Side-chain swaps in a minibinder against a DUF86 protein

The target is a DUF86 domain-containing protein from a Hydrogenedentes bacterium: MPHPDPGACLLDIRQAATAIASFIEGMDESAFRNDKKTQAAVQYQIMIIGEAAKCLPLTFCEENAHIPWNAIARMRDRLIHGYATVDLGIVWTTAAEGIPALLRFIDACRKSE

The starting minibinder is: MKSKEERKRESRAEIESQFNIVKAIKANGGVITKDMKAITIFFYALLGNDEELAEEVREELEKLP

Predicted structure:
């Protein structure tokens, strides 16, 4: 069920995104492709982000419609059912570029609130 | 069950819809950042498992200031 205060959900997303950044710190794509533990940890945190996004209030999502909350919310189902077949290059780029961008949005959003 | 190609077509349609939302925000005086587009591209590419989509949208990002 949506949480009436977005702050708790955003904190959960922020913590998971921060963990991903920490896990891949100092890596390049080649290192990531050879590190099955980090691969699993990153994908798990992306699923956590997806679950946390489901709890965001509808009004918050509507006010921030430029973020694809629907896609983010579906990540758990996508990764649980197909993580063995997911392209590691796409996972890497999501972790290295998409997740930092999401984290910057969340940090900017909290400062403006 | 949806095929790989059907999933890709649906992801492409969804990302185009999201870009139209972003364009409407800009037309109404909002600011569109490179980060907003990156989030869109990578989450939809991951959802659709679509390397070709990710490359196409990266090219579109390079066209923005």
């Amino acid at each position: 069920m949506p949480h009436p205060d977005p702050g708790a959900c955003l904190l959960d997303i922020r913590q998971a995104a921060t963990a991903i950044a920490s896990f891949i710190e100092g890596m390049d794509e080649s290192a990531f492709r050879n590190d099955k533990k980090t691969q699993a940890a990153v994908q798990y945190q992306i699923m956590i982000i997806g679950e946390a996004a489901k709890c965001l209030p509808l009004t918050f999502c509507e006010e921030n419609a430029h973020i694809p909350w629907n896609a983010i919310a579906r990540m758990r189902d996508r990764l649980i059912h197909g993580y063995a077949t997911v392209d590691l290059g796409i996972v890497w780029t999501t972790a290295a570029e998409g997740i930092p961008a999401l984290l910057r949005f969340i940090d900017a959003c909290r400062k403006s609130e | 069950m949806k095929s790989k190609e059907e999933r890709k077509r649906e992801s492409r349609a969804e990302i185009e819809s999201q870009f139209n939302i972003v364009k409407a925000i800009k037309a109404n005086g909002g600011v569109i950042t490179k980060d907003m587009k990156a989030i869109t591209i990578f989450f939809y590419a991951l959802l659709g498992n679509d390397e070709e989509l990710a490359e196409e949208v990266r090219e579109e990002l390079e066209k923005l200031p």

The site spans the target's helices around M75 and T94 and its loops at A65–P68 and T85–D87. The binder lays its second helix across this surface, with its first alongside. All structures and outcomes here are computed, and real binding may differ. Each mutant is built on the current lead, initially the starting design, and compared with it. Residues are the binder's unless marked as the target's.

1. Which way does predicted affinity move with E14Y+A45L, given that E14 forms a salt bridge with target R74 and A45 grazes target I90? Downward. No reliable bound arrangement emerges. Tyrosine cannot keep the charge pair, and leucine may crowd its surroundings.

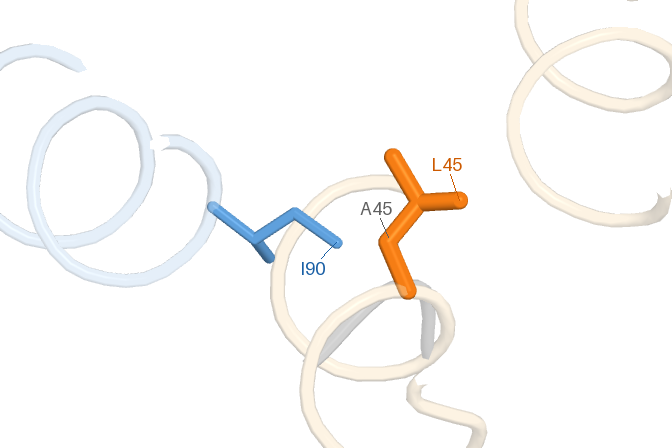
A45L beside target I90, with the old side chain gray, the new one orange and the target blue. Throughout, dashed lines are the polar contacts of just the one model drawn; some don't hold up in repeat predictions, and the text doesn't count them.

2. F42 rests on target T93, T94, E97 and G98, F43 on target I72, M75, I99 and L102, and A45 just reaches target I90. What's the verdict on F42H+F43W+A45R? Neutral: predicted binding is about the same, and the lead stays. H42 keeps those neighbours and hydrogen-bonds to target E97, W43 covers a shifted patch, and R45 leans on target I90. Rings at 42 and 43 may preserve enough packing.

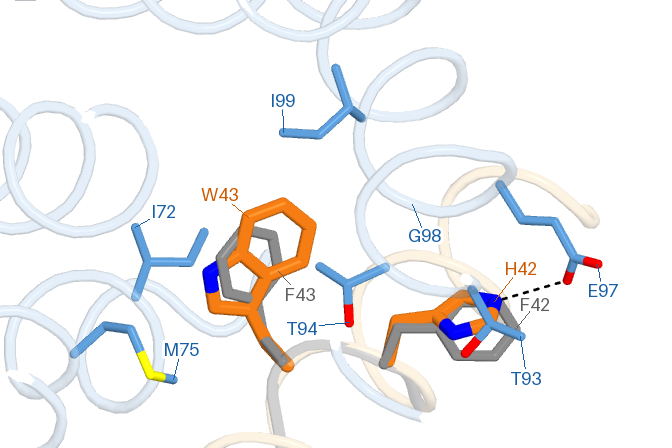
F43W and F42H among target I72, M75, T94, E97 and I99.

3. E14 pairs with target R74, A38 brushes target G98 and A101, and E51 lies against target I90 and the like-charged D87. Does E14A+A38Y+E51D leave affinity intact? No, predicted affinity drops. A14 merely skims target N70, Y38 meets target E97, and D51 holds no lasting contact. Both losing mutants so far remove the E14 salt bridge, making it a plausible contributor.

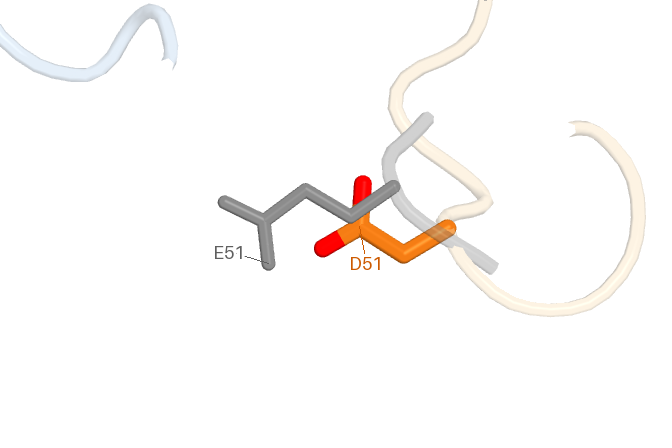
E51D, with the old binder laid onto the new pose and no target residue near enough to draw.

4. Q18 hydrogen-bonds to the backbone of target A65 and H66, while F43 and L46 sit on hydrophobic surfaces sharing target M75. Is Q18N+F43L+L46P a stronger binder than the current lead, or a weaker one? Much weaker, by prediction, with no dependable pose. Proline probably disrupts the second helix, and the other swaps shorten the binder's reach.

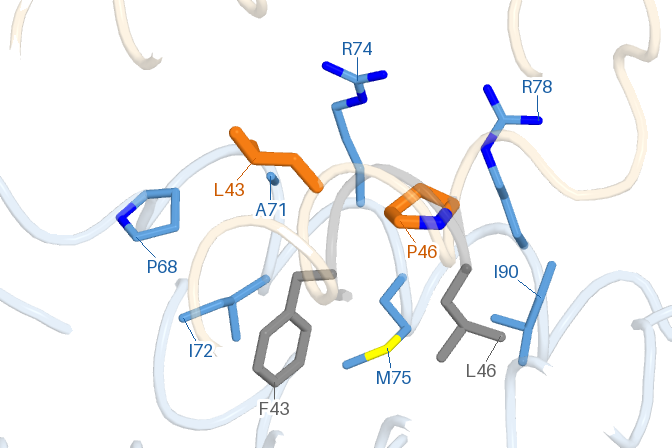
L46P and F43L near target I72, M75 and I90.

5. K4 has no stable partner, Q18 bonds to the target's A65–H66 backbone, and F42 lies by target T94 and E97. Is the binder worse after K4E+Q18H+F42Y? No, it is predicted to bind far better, and becomes the current lead. E4 forms a salt bridge with target R78 and a hydrogen bond with target T85. H18 packs against target H66 and P68, retaining the H66 backbone bond, and Y42 adds hydrogen bonds to target T94 and E97. Elsewhere, R7 pairs with target D77 and E10 with target R74. Better charge matching and hydrogen bonding probably help, but no swap can take sole credit.

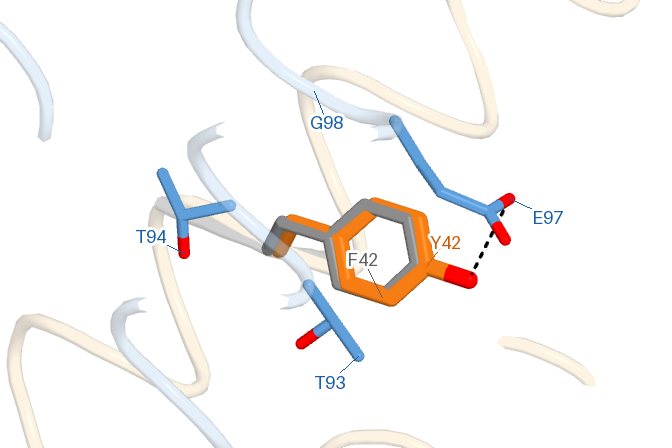
F42Y against target T93, T94, E97 and G98.

6. E10 pairs with target R74, I39 nestles among target I67, P68, A101 and L102, and Y42 bonds to target T94 and E97. Where does affinity go with E10R+I39V+Y42R? Sharply downward, in a prediction that finds no trustworthy pose. R10 would face another positive charge, V39 offers less bulk, and R42 gives up the ring.

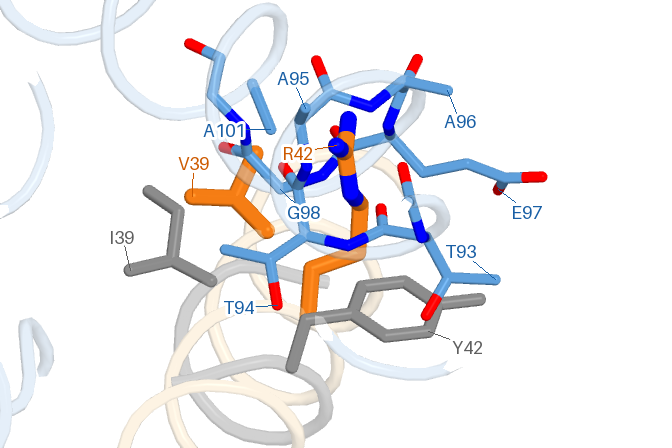
I39V and Y42R, laid onto the earlier pose near target T94, E97, G98 and A101.

7. What's the verdict on F43V+L46H, where F43 touches target I72, M75, I99 and L102, and L46 touches target I46, M75, I90 and T94? Very unfavourable, with much weaker predicted binding and no settled placement. Valine likely underfills one hydrophobic hollow, while histidine brings polar atoms into the other.

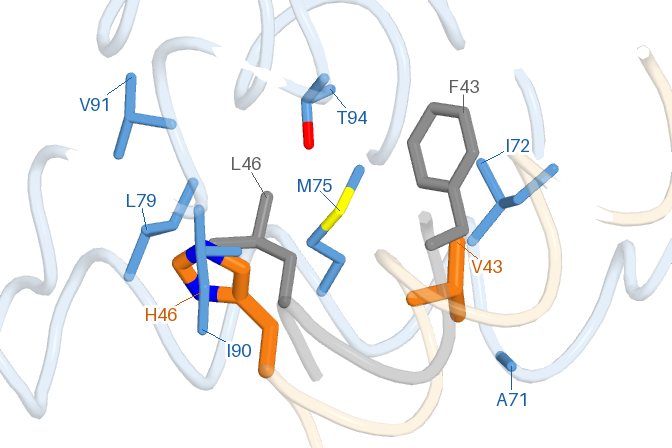
L46H and F43V among target I72, M75, I90 and T94.

8. L46 and L47 both contact target M75, with L46 also reaching target I90 and L47 target A71. Does affinity survive L46V+L47W? No, it is expected to fall steeply, and the binding geometry is uncertain. Both remain hydrophobic, so shape may be the trouble: valine is shorter and suits helices less, and tryptophan is much bulkier.

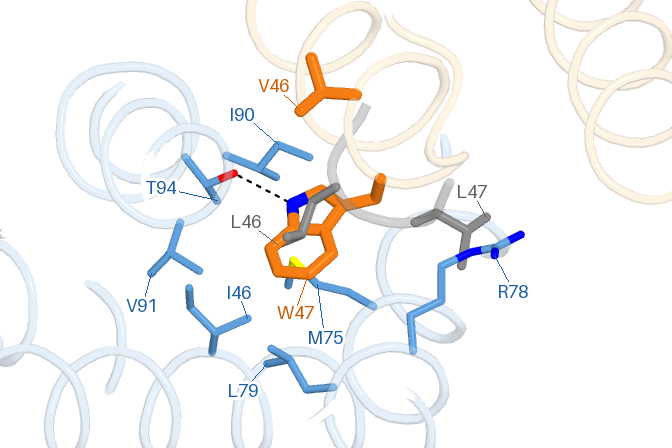
L47W and L46V near target I46, M75, R78 and I90.

9. E4 engages target R78 and T85, and E51 rests on target I90 near target D87. Which describes E4D+E51Y, stronger or weaker than the current lead? Weaker, as modelled. Y51 still touches target I90, but D4 loses its partners, and R7's bridge to target D77 disappears. Aspartate keeps the charge but may be too short to deliver it.

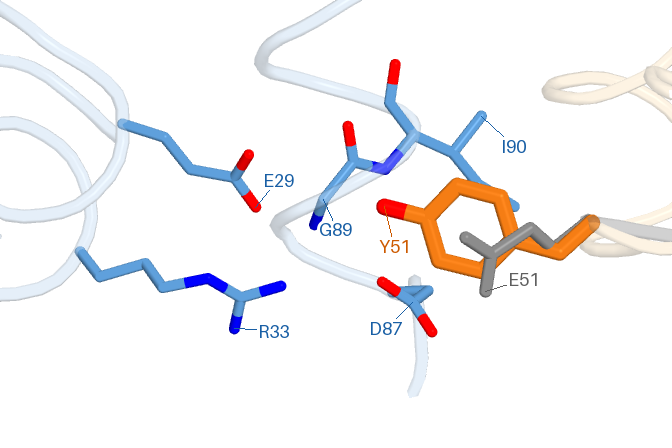
E51Y near target E29, R33, D87, G89 and I90.

10. I21 leans on target A65, and G48 only just meets target R78. Does I21L+G48Q make a worse binder? Yes, a far worse one by prediction. L21 keeps target A65, Q48 finds no regular partner, and E4 loses target R78 and T85. A side chain replacing glycine might displace the first helix, though the local contacts do not explain so large a drop.

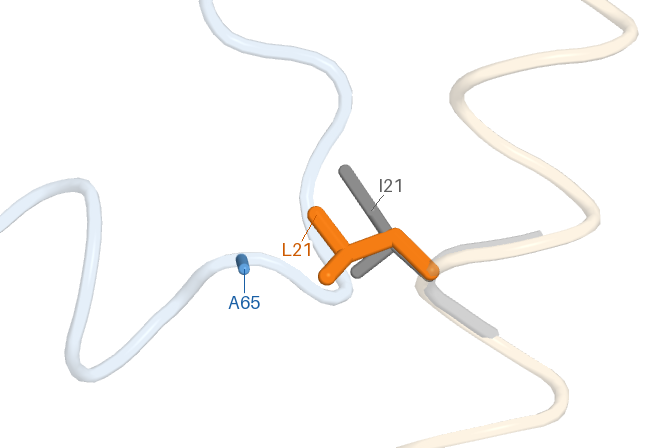
I21L beside target A65.

11. Y42 bonds to target T94 and E97, L47 covers target A71 and M75, and N49 bonds to the backbone of target T85 and D87. Which way does Y42F+L47E+N49T move affinity? Far downward, according to the prediction, leaving no credible pose. The hydroxyl and amide are gone, and a charge replaces a hydrophobic contact. Phenylalanine at 42 was compatible with the starting pose, so the other swaps are likelier causes.

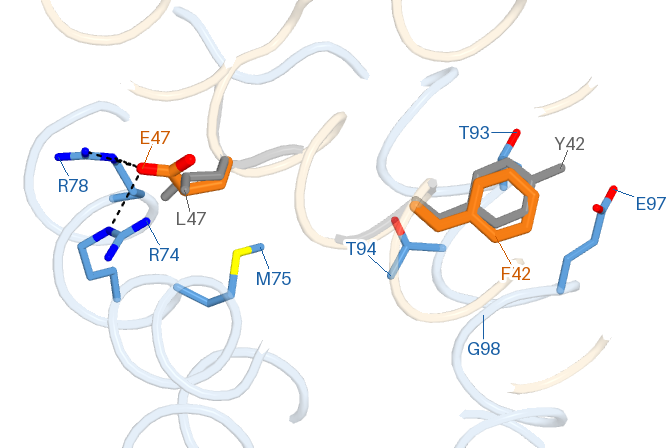
Y42F and L47E near target R74, M75, R78, T94 and E97.

12. E4 holds target R78 and T85, while I39 contacts target I67, P68, A101 and L102. What's the verdict on E4Q+I39T? Strongly unfavourable for predicted binding. Q4 makes no persistent contact, T39 loses target P68, and the R7 and E10 salt bridges vanish. Position 4 seems to need charge as well as length, although a smaller, polar residue at 39 could also be costly.

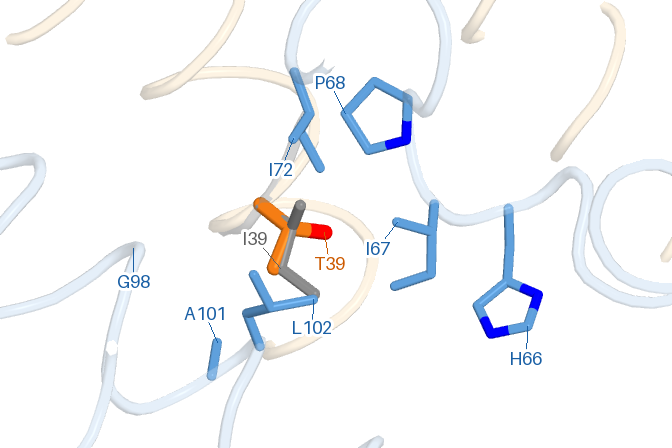
I39T among target I67, P68, A101 and L102.

13. H18 hydrogen-bonds to target H66's backbone, and M36 lies against target H66 and I67. Is affinity preserved with H18F+M36N? No, computed affinity declines. F18 touches target H66, I67 and P68 but cannot make that bond, and N36 retains only target H66. Extra ring contact apparently fails to cover these losses.

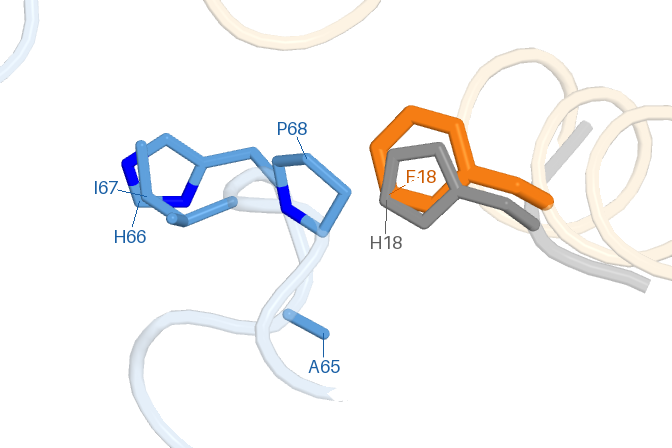
H18F along target A65, H66, I67 and P68.

14. K2 sits near the like-charged target R74, I32 grazes target H66, and N49 bonds to the target's T85–D87 loop. Is K2W+I32T+N49T stronger or weaker than the current lead? Far weaker in prediction, without a convincing docked position. Both mutants carrying N49T fare this way, suggesting that threonine cannot replace asparagine's backbone bonds, though neither isolates it.

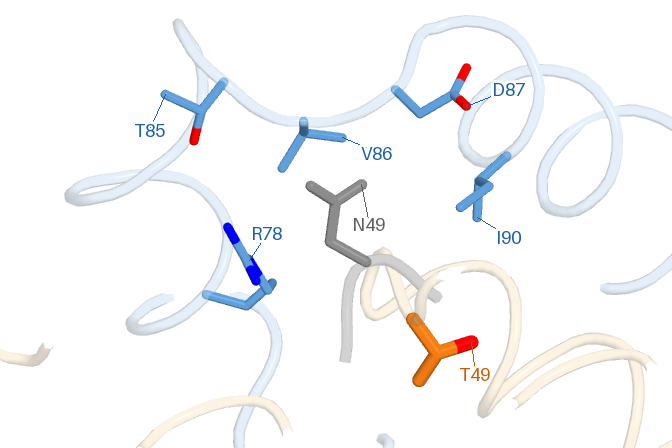
N49T, laid onto the earlier pose near target R78, T85, V86 and D87.

15. Y44 lies on target P68 and A71, and A45 makes glancing contact with target I90. Is the binder worse after Y44F+A45G? No, it is predicted to bind better, and becomes the current lead. F44 and G45 keep the same neighbours, while D35 gains packing with target R104 and L46 with target V91. Trimming a hydroxyl and a methyl may let the helix settle more snugly, but their separate effects are unknown.

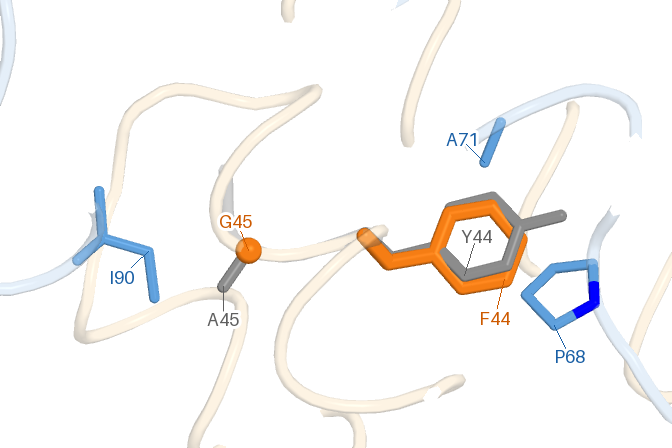
Y44F and A45G beside target P68, A71 and I90.

16. R7 touches target H81 near the positive R78, V22 has no consistent contact, and F43 fills the patch around target I72 and M75. Where does R7I+V22L+F43W take affinity? A long way down, as computed. I7 meets target R78, L22 reaches target H66, and W43 spreads onto target T94 and G98, while I25 loses target A65 and M36 loses target I67. F43W appeared in a neutral mutant earlier, so suspicion leans toward the other swaps.

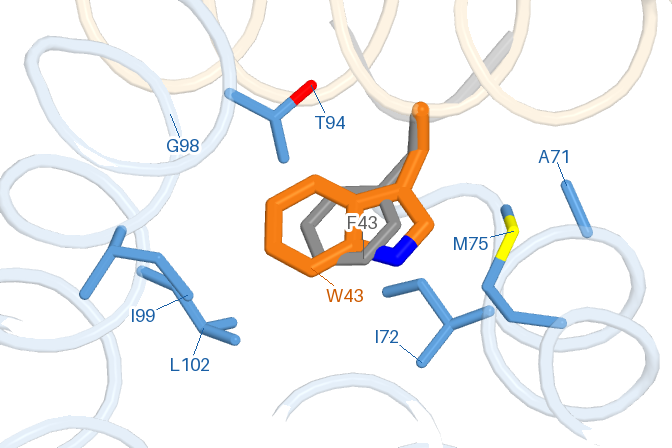
F43W among target I72, M75, T94, G98, I99 and L102.

17. With R7 against target H81 and near target R78, and I21 on target A65, what's the verdict on R7Q+I21Y? Very unfavourable: predicted binding is much weaker. Q7 hydrogen-bonds to target R78 and Y21 keeps target A65, but I25 loses it. Both mutants replacing R7 give up its contact with target H81, which may matter more than relieving repulsion, although each carries other swaps.

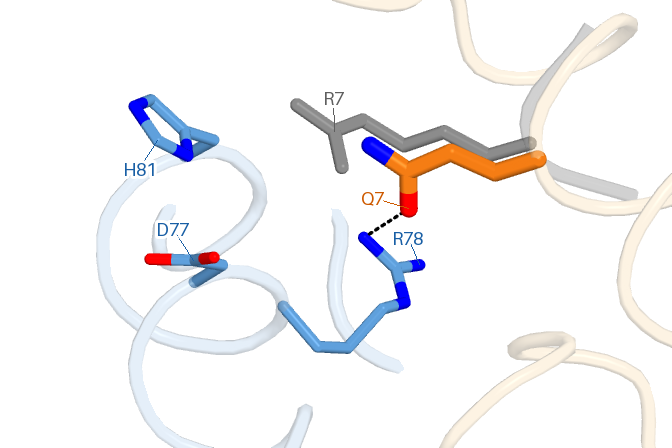
R7Q near target D77, R78 and H81.

The best design overall is mutant 15, which carries K4E+Q18H+F42Y+Y44F+A45G and is predicted to bind far better than the start, with a confidently modelled interface: MKSEEERKRESRAEIESHFNIVKAIKANGGVITKDMKAITIYFFGLLGNDEELAEEVREELEKLP

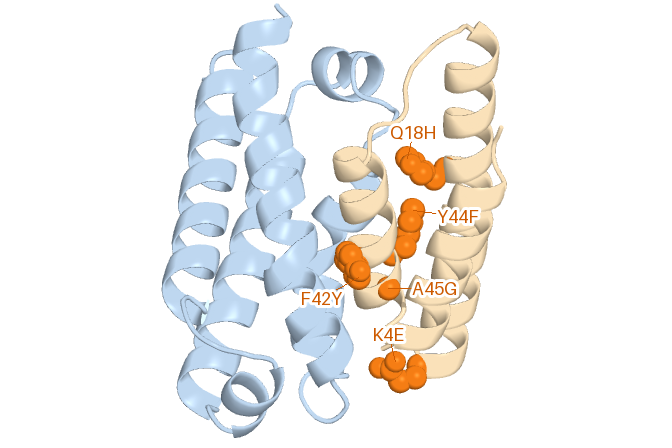
The final complex, with the target pale blue, the binder pale orange and side chains differing from the start as orange spheres.

What does this target want from a binder? The predictions favor a well-fitted hydrophobic core: I39 near target P68 and L102, aromatic residues at 43 and 44, and leucines at 46 and 47 around target M75. Around it, they favor Y42 hydrogen-bonding to target T94 and E97, and H18 and N49 bonding to the backbones of the target's loops. Glutamates at 4, 10 and 14 complement target R78 and R74, D35 pairs with target R104, and R7 appears worth keeping beside target H81.

The predictions also favor keeping I21 and small residues at 45 and 48. They argue against shortening or neutralizing the acidic side chains that meet the target's arginines, and against shrinking the core residues or putting polar groups or proline among them. Because every mutant combines swaps, these preferences remain inferences.